Substitutions in a nanobody against a helix-hairpin-helix protein

The target is a bacterial helix-hairpin-helix domain-containing protein.

Target sequence: MEPSNLLPDREKASDMPNVGKPATRALTAAGYVQLEQFTKLTEAEVLKLHGVGPKAIRIIREALAANGQSFAE

Starting nanobody, numbered sequentially along the chain: QVQLVESGGGLVQAGGSLRLSCAASGFTFSDHDMGWYRQAPGKQRELVAAILDDGEGFYADFVEGRFTISRGNAKNTVYLQMNSLSVEDTAVYYCATWEGDDDSSEPGYWGQGTQVTVSS

In silico complex, binder last:
């Protein structure tokens, strides 16, 4: 099977950590589906999203740090 | 049964301080993340601060360093120290705990709330 349209951002191997289904739905509905998008957001901005709790924020922070990245200031 | 009982609210002048407490019972307190939410008249309830079971705190951007969340596991109590209060902080403050059936992205239990009123 040859890849064709398999590389739109949503179909690439996701680098998002597992934050649970409610937080994933909330982030996806807000348009956040790739880990690097969070480098442009503060923790507080993401925490405002309904369905995103403090554990989801810590999980994303740790995933960013593993890539040498961080939330915005 | 899970119970969350807030105290420490009241009337305070702008620039003043209050310390809220939330006594928790009916669950293993040290295993749960805790939070403070607030609801002003005509507004939706919003997260103020959260503290994970390991003691790490998280804050809404409007807090701007003025509030500190902490927990005393020996007393099953979560605290919110509120300094430099302004009229915009007037709201009912609710204690909440995260527990989930399949994850813990939203609080599962809520207190009845304590009124904080900041006068200018």
């Amino acid at each position: 099977m040859e890849p064709s349209n398999l590389l739109p951002d949503r179909e690439k191997a996701s680098d998002m950590p597992n934050v649970g289904k409610p937080a994933t739905r909330a982030l996806t509905a807000a348009g956040y589906v790739q880990l690097e998008q969070f480098t442009k957001l503060t923790e507080a901005e993401v925490l405002k999203l309904h369905g995103v709790g403090p554990k989801a924020i810590r999980i994303i922070r740790e995933a960013l740090a593993a890539n040498g990245q961080s939330f915005a200031e | 049964q899970v119970q969350l009982v807030e105290s420490g609210g009241g009337l305070v002048q702008a620039g003043g301080s209050l310390r809220l407490s939330c006594a928790a019972s009916g669950f293993t307190f040290s295993d749960h993340d805790m939070g403070w939410y607030r609801q002003a008249p005509g507004k939706q309830r919003e997260l103020v601060a959260a503290i994970l079971d390991d003691g790490e705190g998280f804050y809404a951007d409007f807090v701007e360093g003025r509030f500190t969340i902490s927990r005393g596991n020996a007393k099953n109590t979560v605290y919110l120290q509120m300094n430099s209060l302004s009229v915009e902080d007037t709201a009912v403050y609710y204690c909440a705990t995260w527990e989930g059936d399949d994850d813990s992205s939203e609080p599962g239990y809520w207190g009845q709330g304590t009124q904080v009123t900041v006068s200018s």

All structures and changes in binding described here are computed predictions, not experimental observations.

Problem: How does F58M, in the nanobody's CDR2, affect binding?

Solution: The mutant is expected to be a stronger binder and becomes the current lead. Phe58 lies against target Pro54, Ile57 and Arg61. Methionine gives up Arg61 but keeps the others, and binder Asp33 gains contact with target Pro54. A flexible nonpolar chain may fit this helix surface better than a rigid ring.

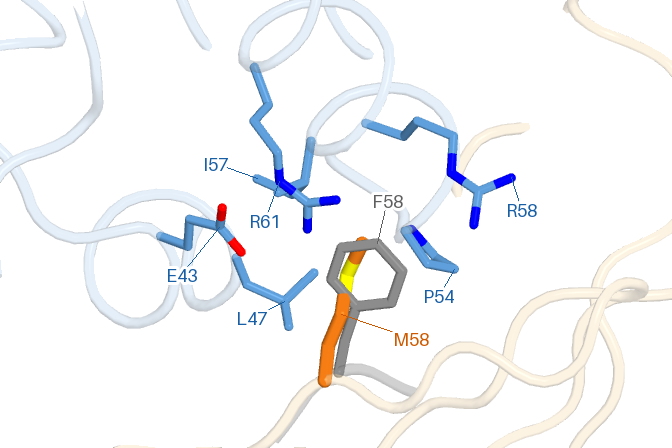
F58M near target Pro54, Ile57 and Arg61, with the old side chain gray, the new one orange and target residues blue. Each close-up shows one of several predicted models, with close polar atoms joined by dashes; some don't hold up in repeat predictions, and the text doesn't count them.

Problem: What follows from combining D54R in CDR2 with S105Y in CDR3?

Solution: A far weaker binder is expected, and neither substitution is kept. In the current lead, Asp54 forms a salt bridge with target Arg58, while Ser105 rests against target Gly51 and Val52, hydrogen bonding to the Gly51 backbone. The mutant cannot be placed reliably. Charge repulsion, crowding by tyrosine or both could be responsible.

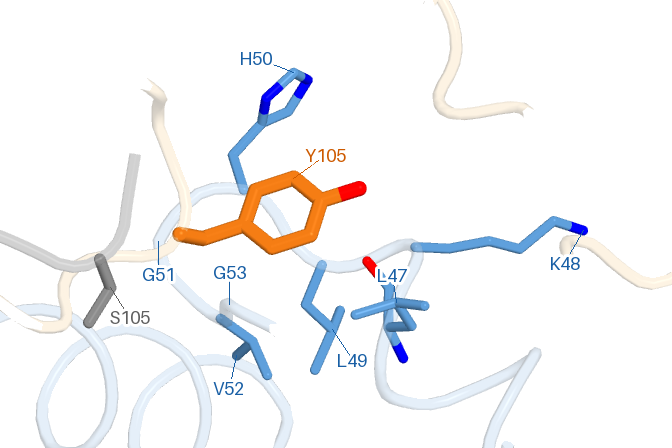
S105Y near target His50, Gly51 and Val52, with the mutant laid onto the earlier design's pose.

Problem: L52E puts an acid in CDR2. How does it fare?

Solution: It is expected to bind far more weakly, so leucine stays. Leu52 sits against target Pro54, Lys55 and Arg58, whereas the mutant has no dependable binding geometry. Despite the positive charges nearby, this spot probably needs a nonpolar partner for the proline ring and the hydrocarbon stems of lysine and arginine.

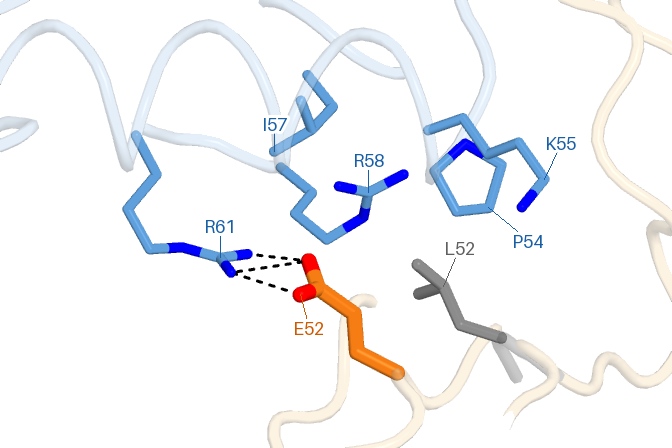
L52E beside target Pro54, Lys55 and Arg58.

Problem: Does pairing M58I in CDR2 with S105F in CDR3 help or hurt?

Solution: The pair is expected to make a much weaker binder and is dropped. Ile58 adds contact with target Glu43 and Leu47. Phe105 reaches target Pro22 and His50 but cannot make serine's hydrogen bond to Gly51. Target Arg58 switches its salt bridge from binder Glu56 to Asp53, and binder Asp61 approaches the like-charged target Glu45. The new packing apparently fails to offset these disturbances, though neither substitution can be blamed alone.

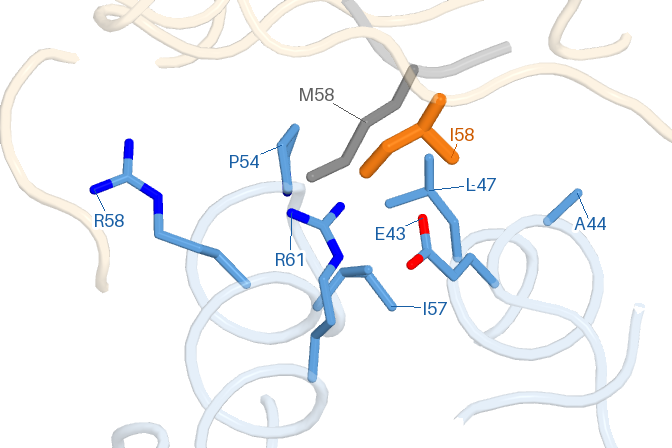
M58I among target Glu43, Leu47, Pro54 and Ile57.

Problem: What is the effect of M58V in CDR2 together with S104W in CDR3?

Solution: Predicted binding is far weaker, and the current lead stands. Met58 touches target Pro54 and Ile57, while Ser104 has no lasting partner. The mutant's placement is too uncertain to interpret, but valine may be too short, or tryptophan too bulky.

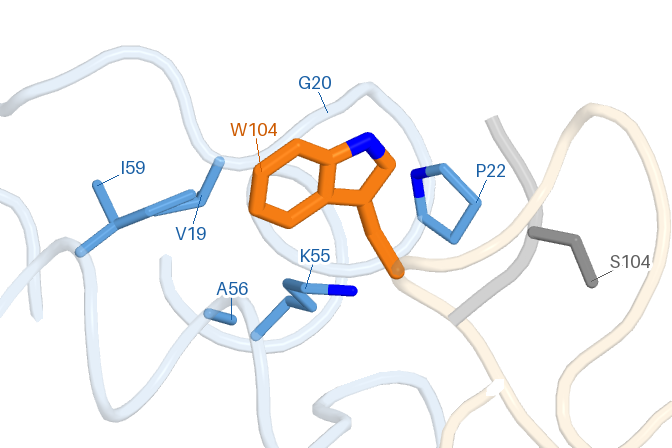
S104W near target Val19, Pro22 and Lys55, with the mutant laid onto the earlier design's pose.

Problem: W98Y exchanges one aromatic residue for another in CDR3. What happens?

Solution: A stronger binder is expected, so W98Y joins F58M in the current lead. Both rings lie against target Pro54. Binder Asp33 loses its packing against target Lys55 but retains the salt bridge. The smaller ring may fit more comfortably, although the contacts do not explain the gain.

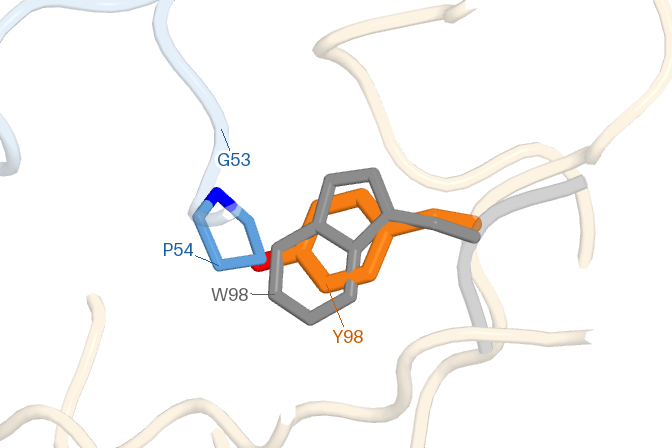
W98Y beside target Gly53 and Pro54.

Problem: How does D33Y, in CDR1, compare with the current lead?

Solution: It is expected to be a far weaker binder and is set aside. Asp33 touches target Pro54 and pairs with the charge of Lys55. Tyrosine touches both but cannot form the salt bridge. Binder Asp53 also loses its bridge to Lys55, and binder Leu52 parts from Pro54 and Lys55. The ring seems both to remove charge pairing and to unsettle its neighbours.

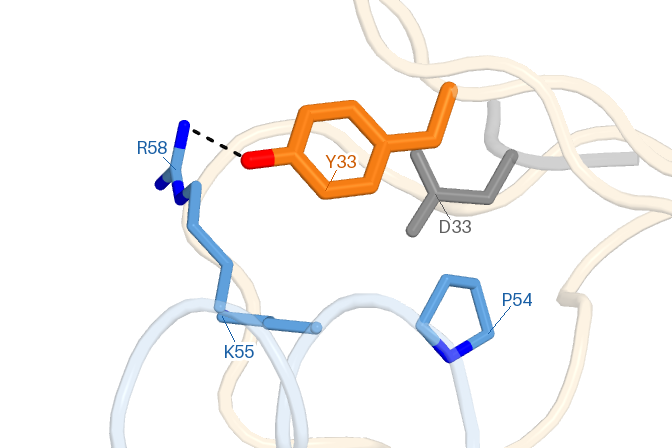
D33Y near target Pro54, Lys55 and Arg58.

Problem: What does A50L do in CDR2?

Solution: The expected result is a much weaker binder, so alanine is retained. The methyl group of Ala50 meets target Pro54 directly. No reliable complex emerges with leucine, plausibly because there is no room for a larger side chain.

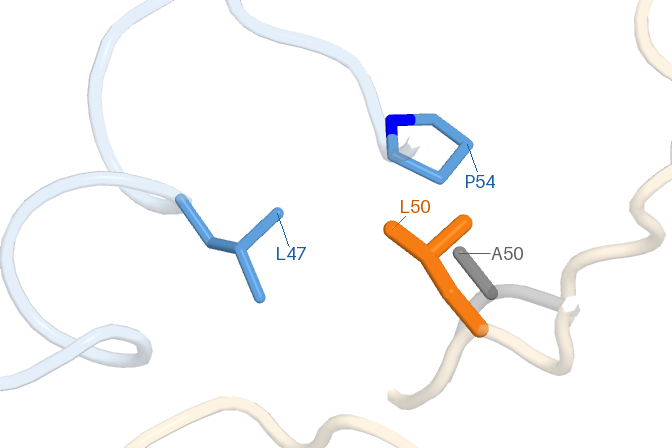
A50L beside target Leu47 and Pro54.

Problem: E56D shortens a CDR2 side chain while preserving its charge. What is the outcome?

Solution: This mutant is expected to be a far weaker binder, and glutamate stays. Glu56 forms salt bridges with target Arg58 and Arg61, but aspartate reaches only Arg61. A backbone hydrogen bond between binder Ser105 and target Gly53 also disappears. Glutamate's extra methylene probably lets it span the arginines.

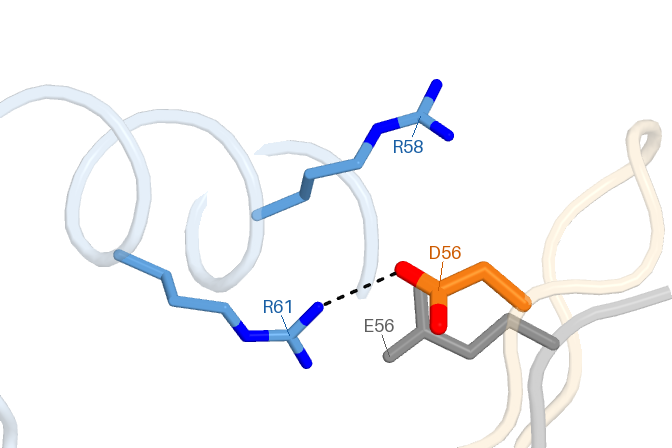
E56D facing target Arg58 and Arg61.

Problem: What happens when E99P and S105G are made together in CDR3?

Solution: The mutant is expected to be a stronger binder, and both substitutions enter the current lead. Neither Glu99 nor Pro99 has a steady target partner. Ser105 hydrogen bonds to the backbone of target Gly51 and Gly53, whereas Gly105 only grazes that loop, so the contacts do not account for the gain. Proline's stiffness and glycine's freedom might favor a suitable CDR3 shape, but their contributions cannot be separated.

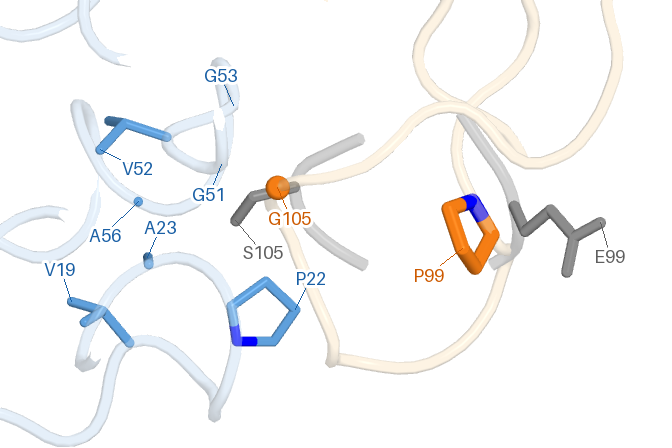
S105G and E99P with target Pro22, Gly51, Val52 and Gly53.

Problem: With CDR3 thus altered, how does E56D fare?

Solution: Again a far weaker binder is expected, and Glu56 remains. Aspartate keeps the bridge to target Arg61 and loses the one to Arg58. This time no other contact is lost, which supports the inference that reach matters here.

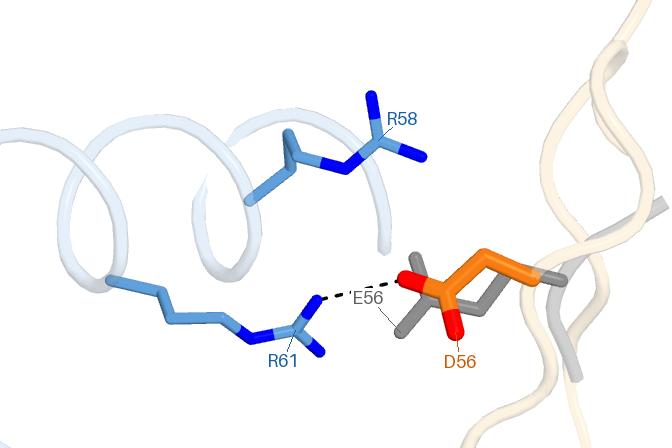
E56D with target Arg58 and Arg61.

Problem: What does M58V do on its own in CDR2?

Solution: It is expected to give a much weaker binder and is not carried forward. Valine touches target Leu47 instead of Pro54 and Ile57, and binder Leu52 loses contact with target Lys55. A short, branched chain seems unable to lie where methionine does. This substitution could therefore have been enough to impair the earlier mutant that also carried S104W.

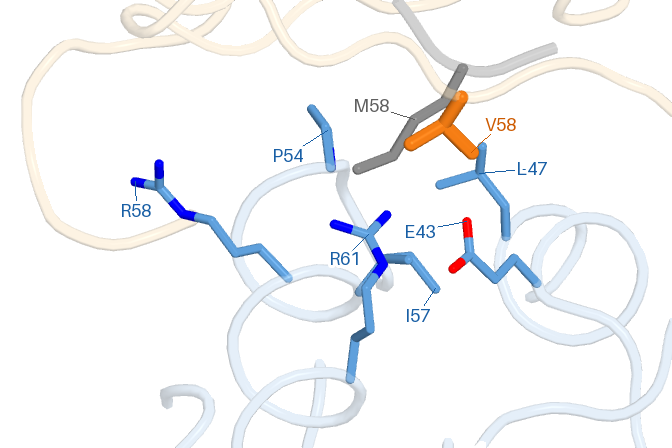
M58V near target Leu47, Pro54 and Ile57.

Problem: How do D33R in CDR1 and D103P in CDR3 act together?

Solution: Binding is predicted to be far weaker, so both are discarded. Arg33 touches target Pro54 and Lys55, but the salt bridges from binder positions 33 and 53 to Lys55 are gone. Asp103 only skims target Gly20, Lys21 and Pro22, while Pro103 settles against target Val19 and Ile59 and makes a backbone hydrogen bond with Ala56. Binder Ser104 also bonds to the backbone of target Ala23. The lost charge pairing may outweigh these additions, which would agree with D33Y.

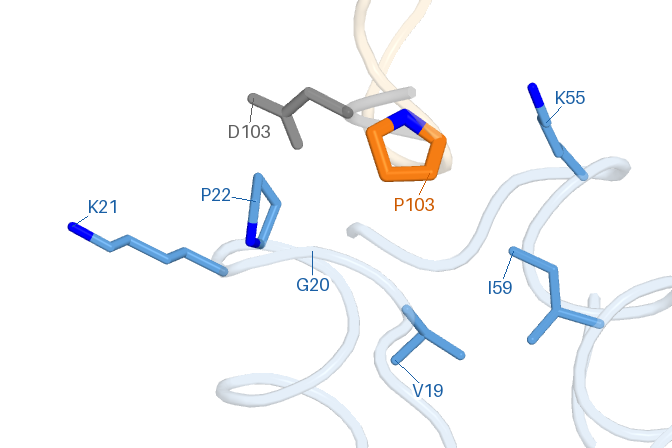
D103P near target Val19, Gly20, Pro22 and Ile59.

Problem: What comes of E56K in CDR2 combined with D103S in CDR3?

Solution: A far weaker binder is expected, leaving the current lead unchanged. Lys56 forfeits the bridges to target Arg58 and Arg61 and puts a positive charge near Arg61. Ser103, like aspartate, only brushes the target, and binder Met58 gains contact with target Leu47. The charge reversal is the likelier cause, though it is not tested alone.

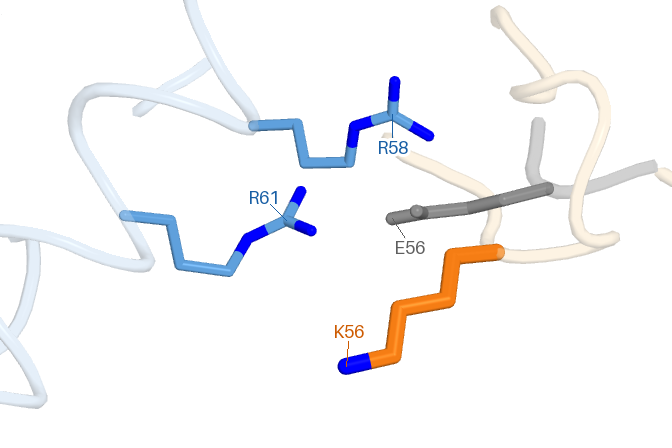
E56K facing target Arg58 and Arg61.

Problem: M58F restores the original CDR2 residue. How does it compare now?

Solution: The mutant is expected to be a weaker binder, so methionine stays. Phenylalanine regains target Arg61 while still touching Pro54 and Ile57. As in the first comparison, fit appears to matter more than how widely the side chain reaches.

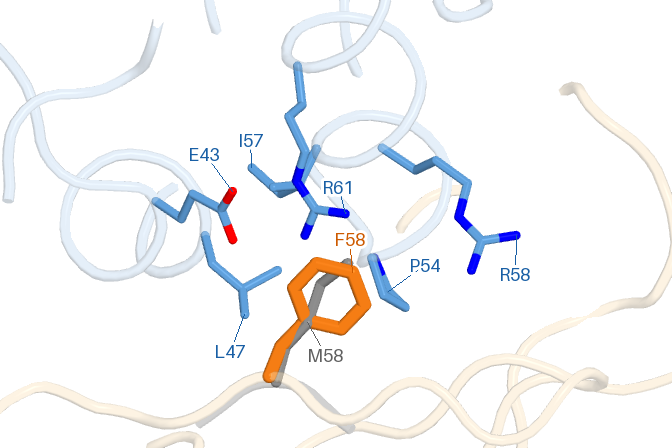
M58F beside target Pro54, Ile57 and Arg61.

Problem: What is the effect of G105L in CDR3?

Solution: A weaker binder is expected, and glycine is kept. Gly105 lightly brushes target Gly51, Val52 and Gly53, whereas leucine leans on target Pro22 instead. A large side chain may keep CDR3 from lying close to the target loop, consistent with the mutants carrying tyrosine or phenylalanine here.

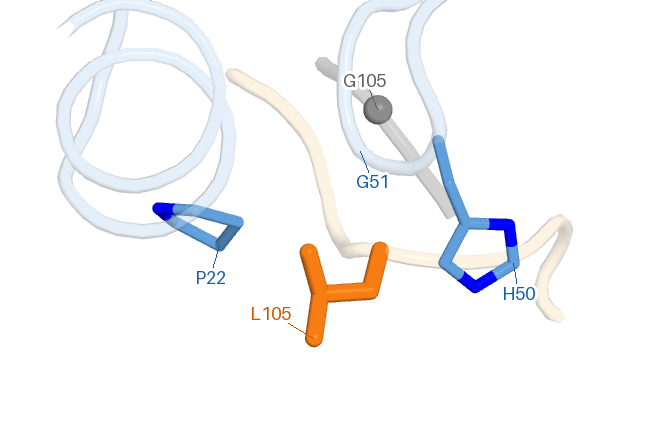
G105L near target Pro22, His50 and Gly51, with the old binder laid onto the new pose.

The best design overall carries F58M, W98Y, E99P and S105G. Its interface is modelled with confidence, and it is expected to be a far stronger binder than the starting nanobody.

Final sequence: QVQLVESGGGLVQAGGSLRLSCAASGFTFSDHDMGWYRQAPGKQRELVAAILDDGEGMYADFVEGRFTISRGNAKNTVYLQMNSLSVEDTAVYYCATYPGDDDSGEPGYWGQGTQVTVSS

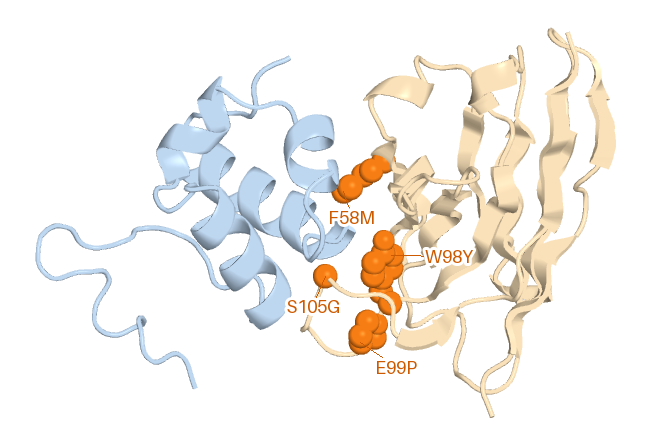
The whole final complex, with the target pale blue, the binder pale orange and side chains that differ from the start as orange spheres.

The predictions favor a snug, largely nonpolar surface around target Pro54. The binder supplies it with a small Ala50, a hydrophobic Leu52, tyrosine rather than tryptophan at 98, and a flexible Met58 that also meets target Ile57. Framework Leu47 touches the target's own Leu47, and binder Glu106 touches target Gly51, though neither position is varied.

Around this patch, the predictions favor acids facing the target's basic helix. Binder Asp33 and Asp53 pair with target Lys55, binder Asp54 pairs with target Arg58, and the binder's longer Glu56 spans target Arg58 and Arg61. In CDR3, Pro99 and Gly105 are favored as a pair. The changes to avoid, according to the predictions, are removing or reversing those negative charges, shortening Glu56, putting an acid at 52, using a beta-branched or aromatic residue at 58, and adding bulk at 50 or 105.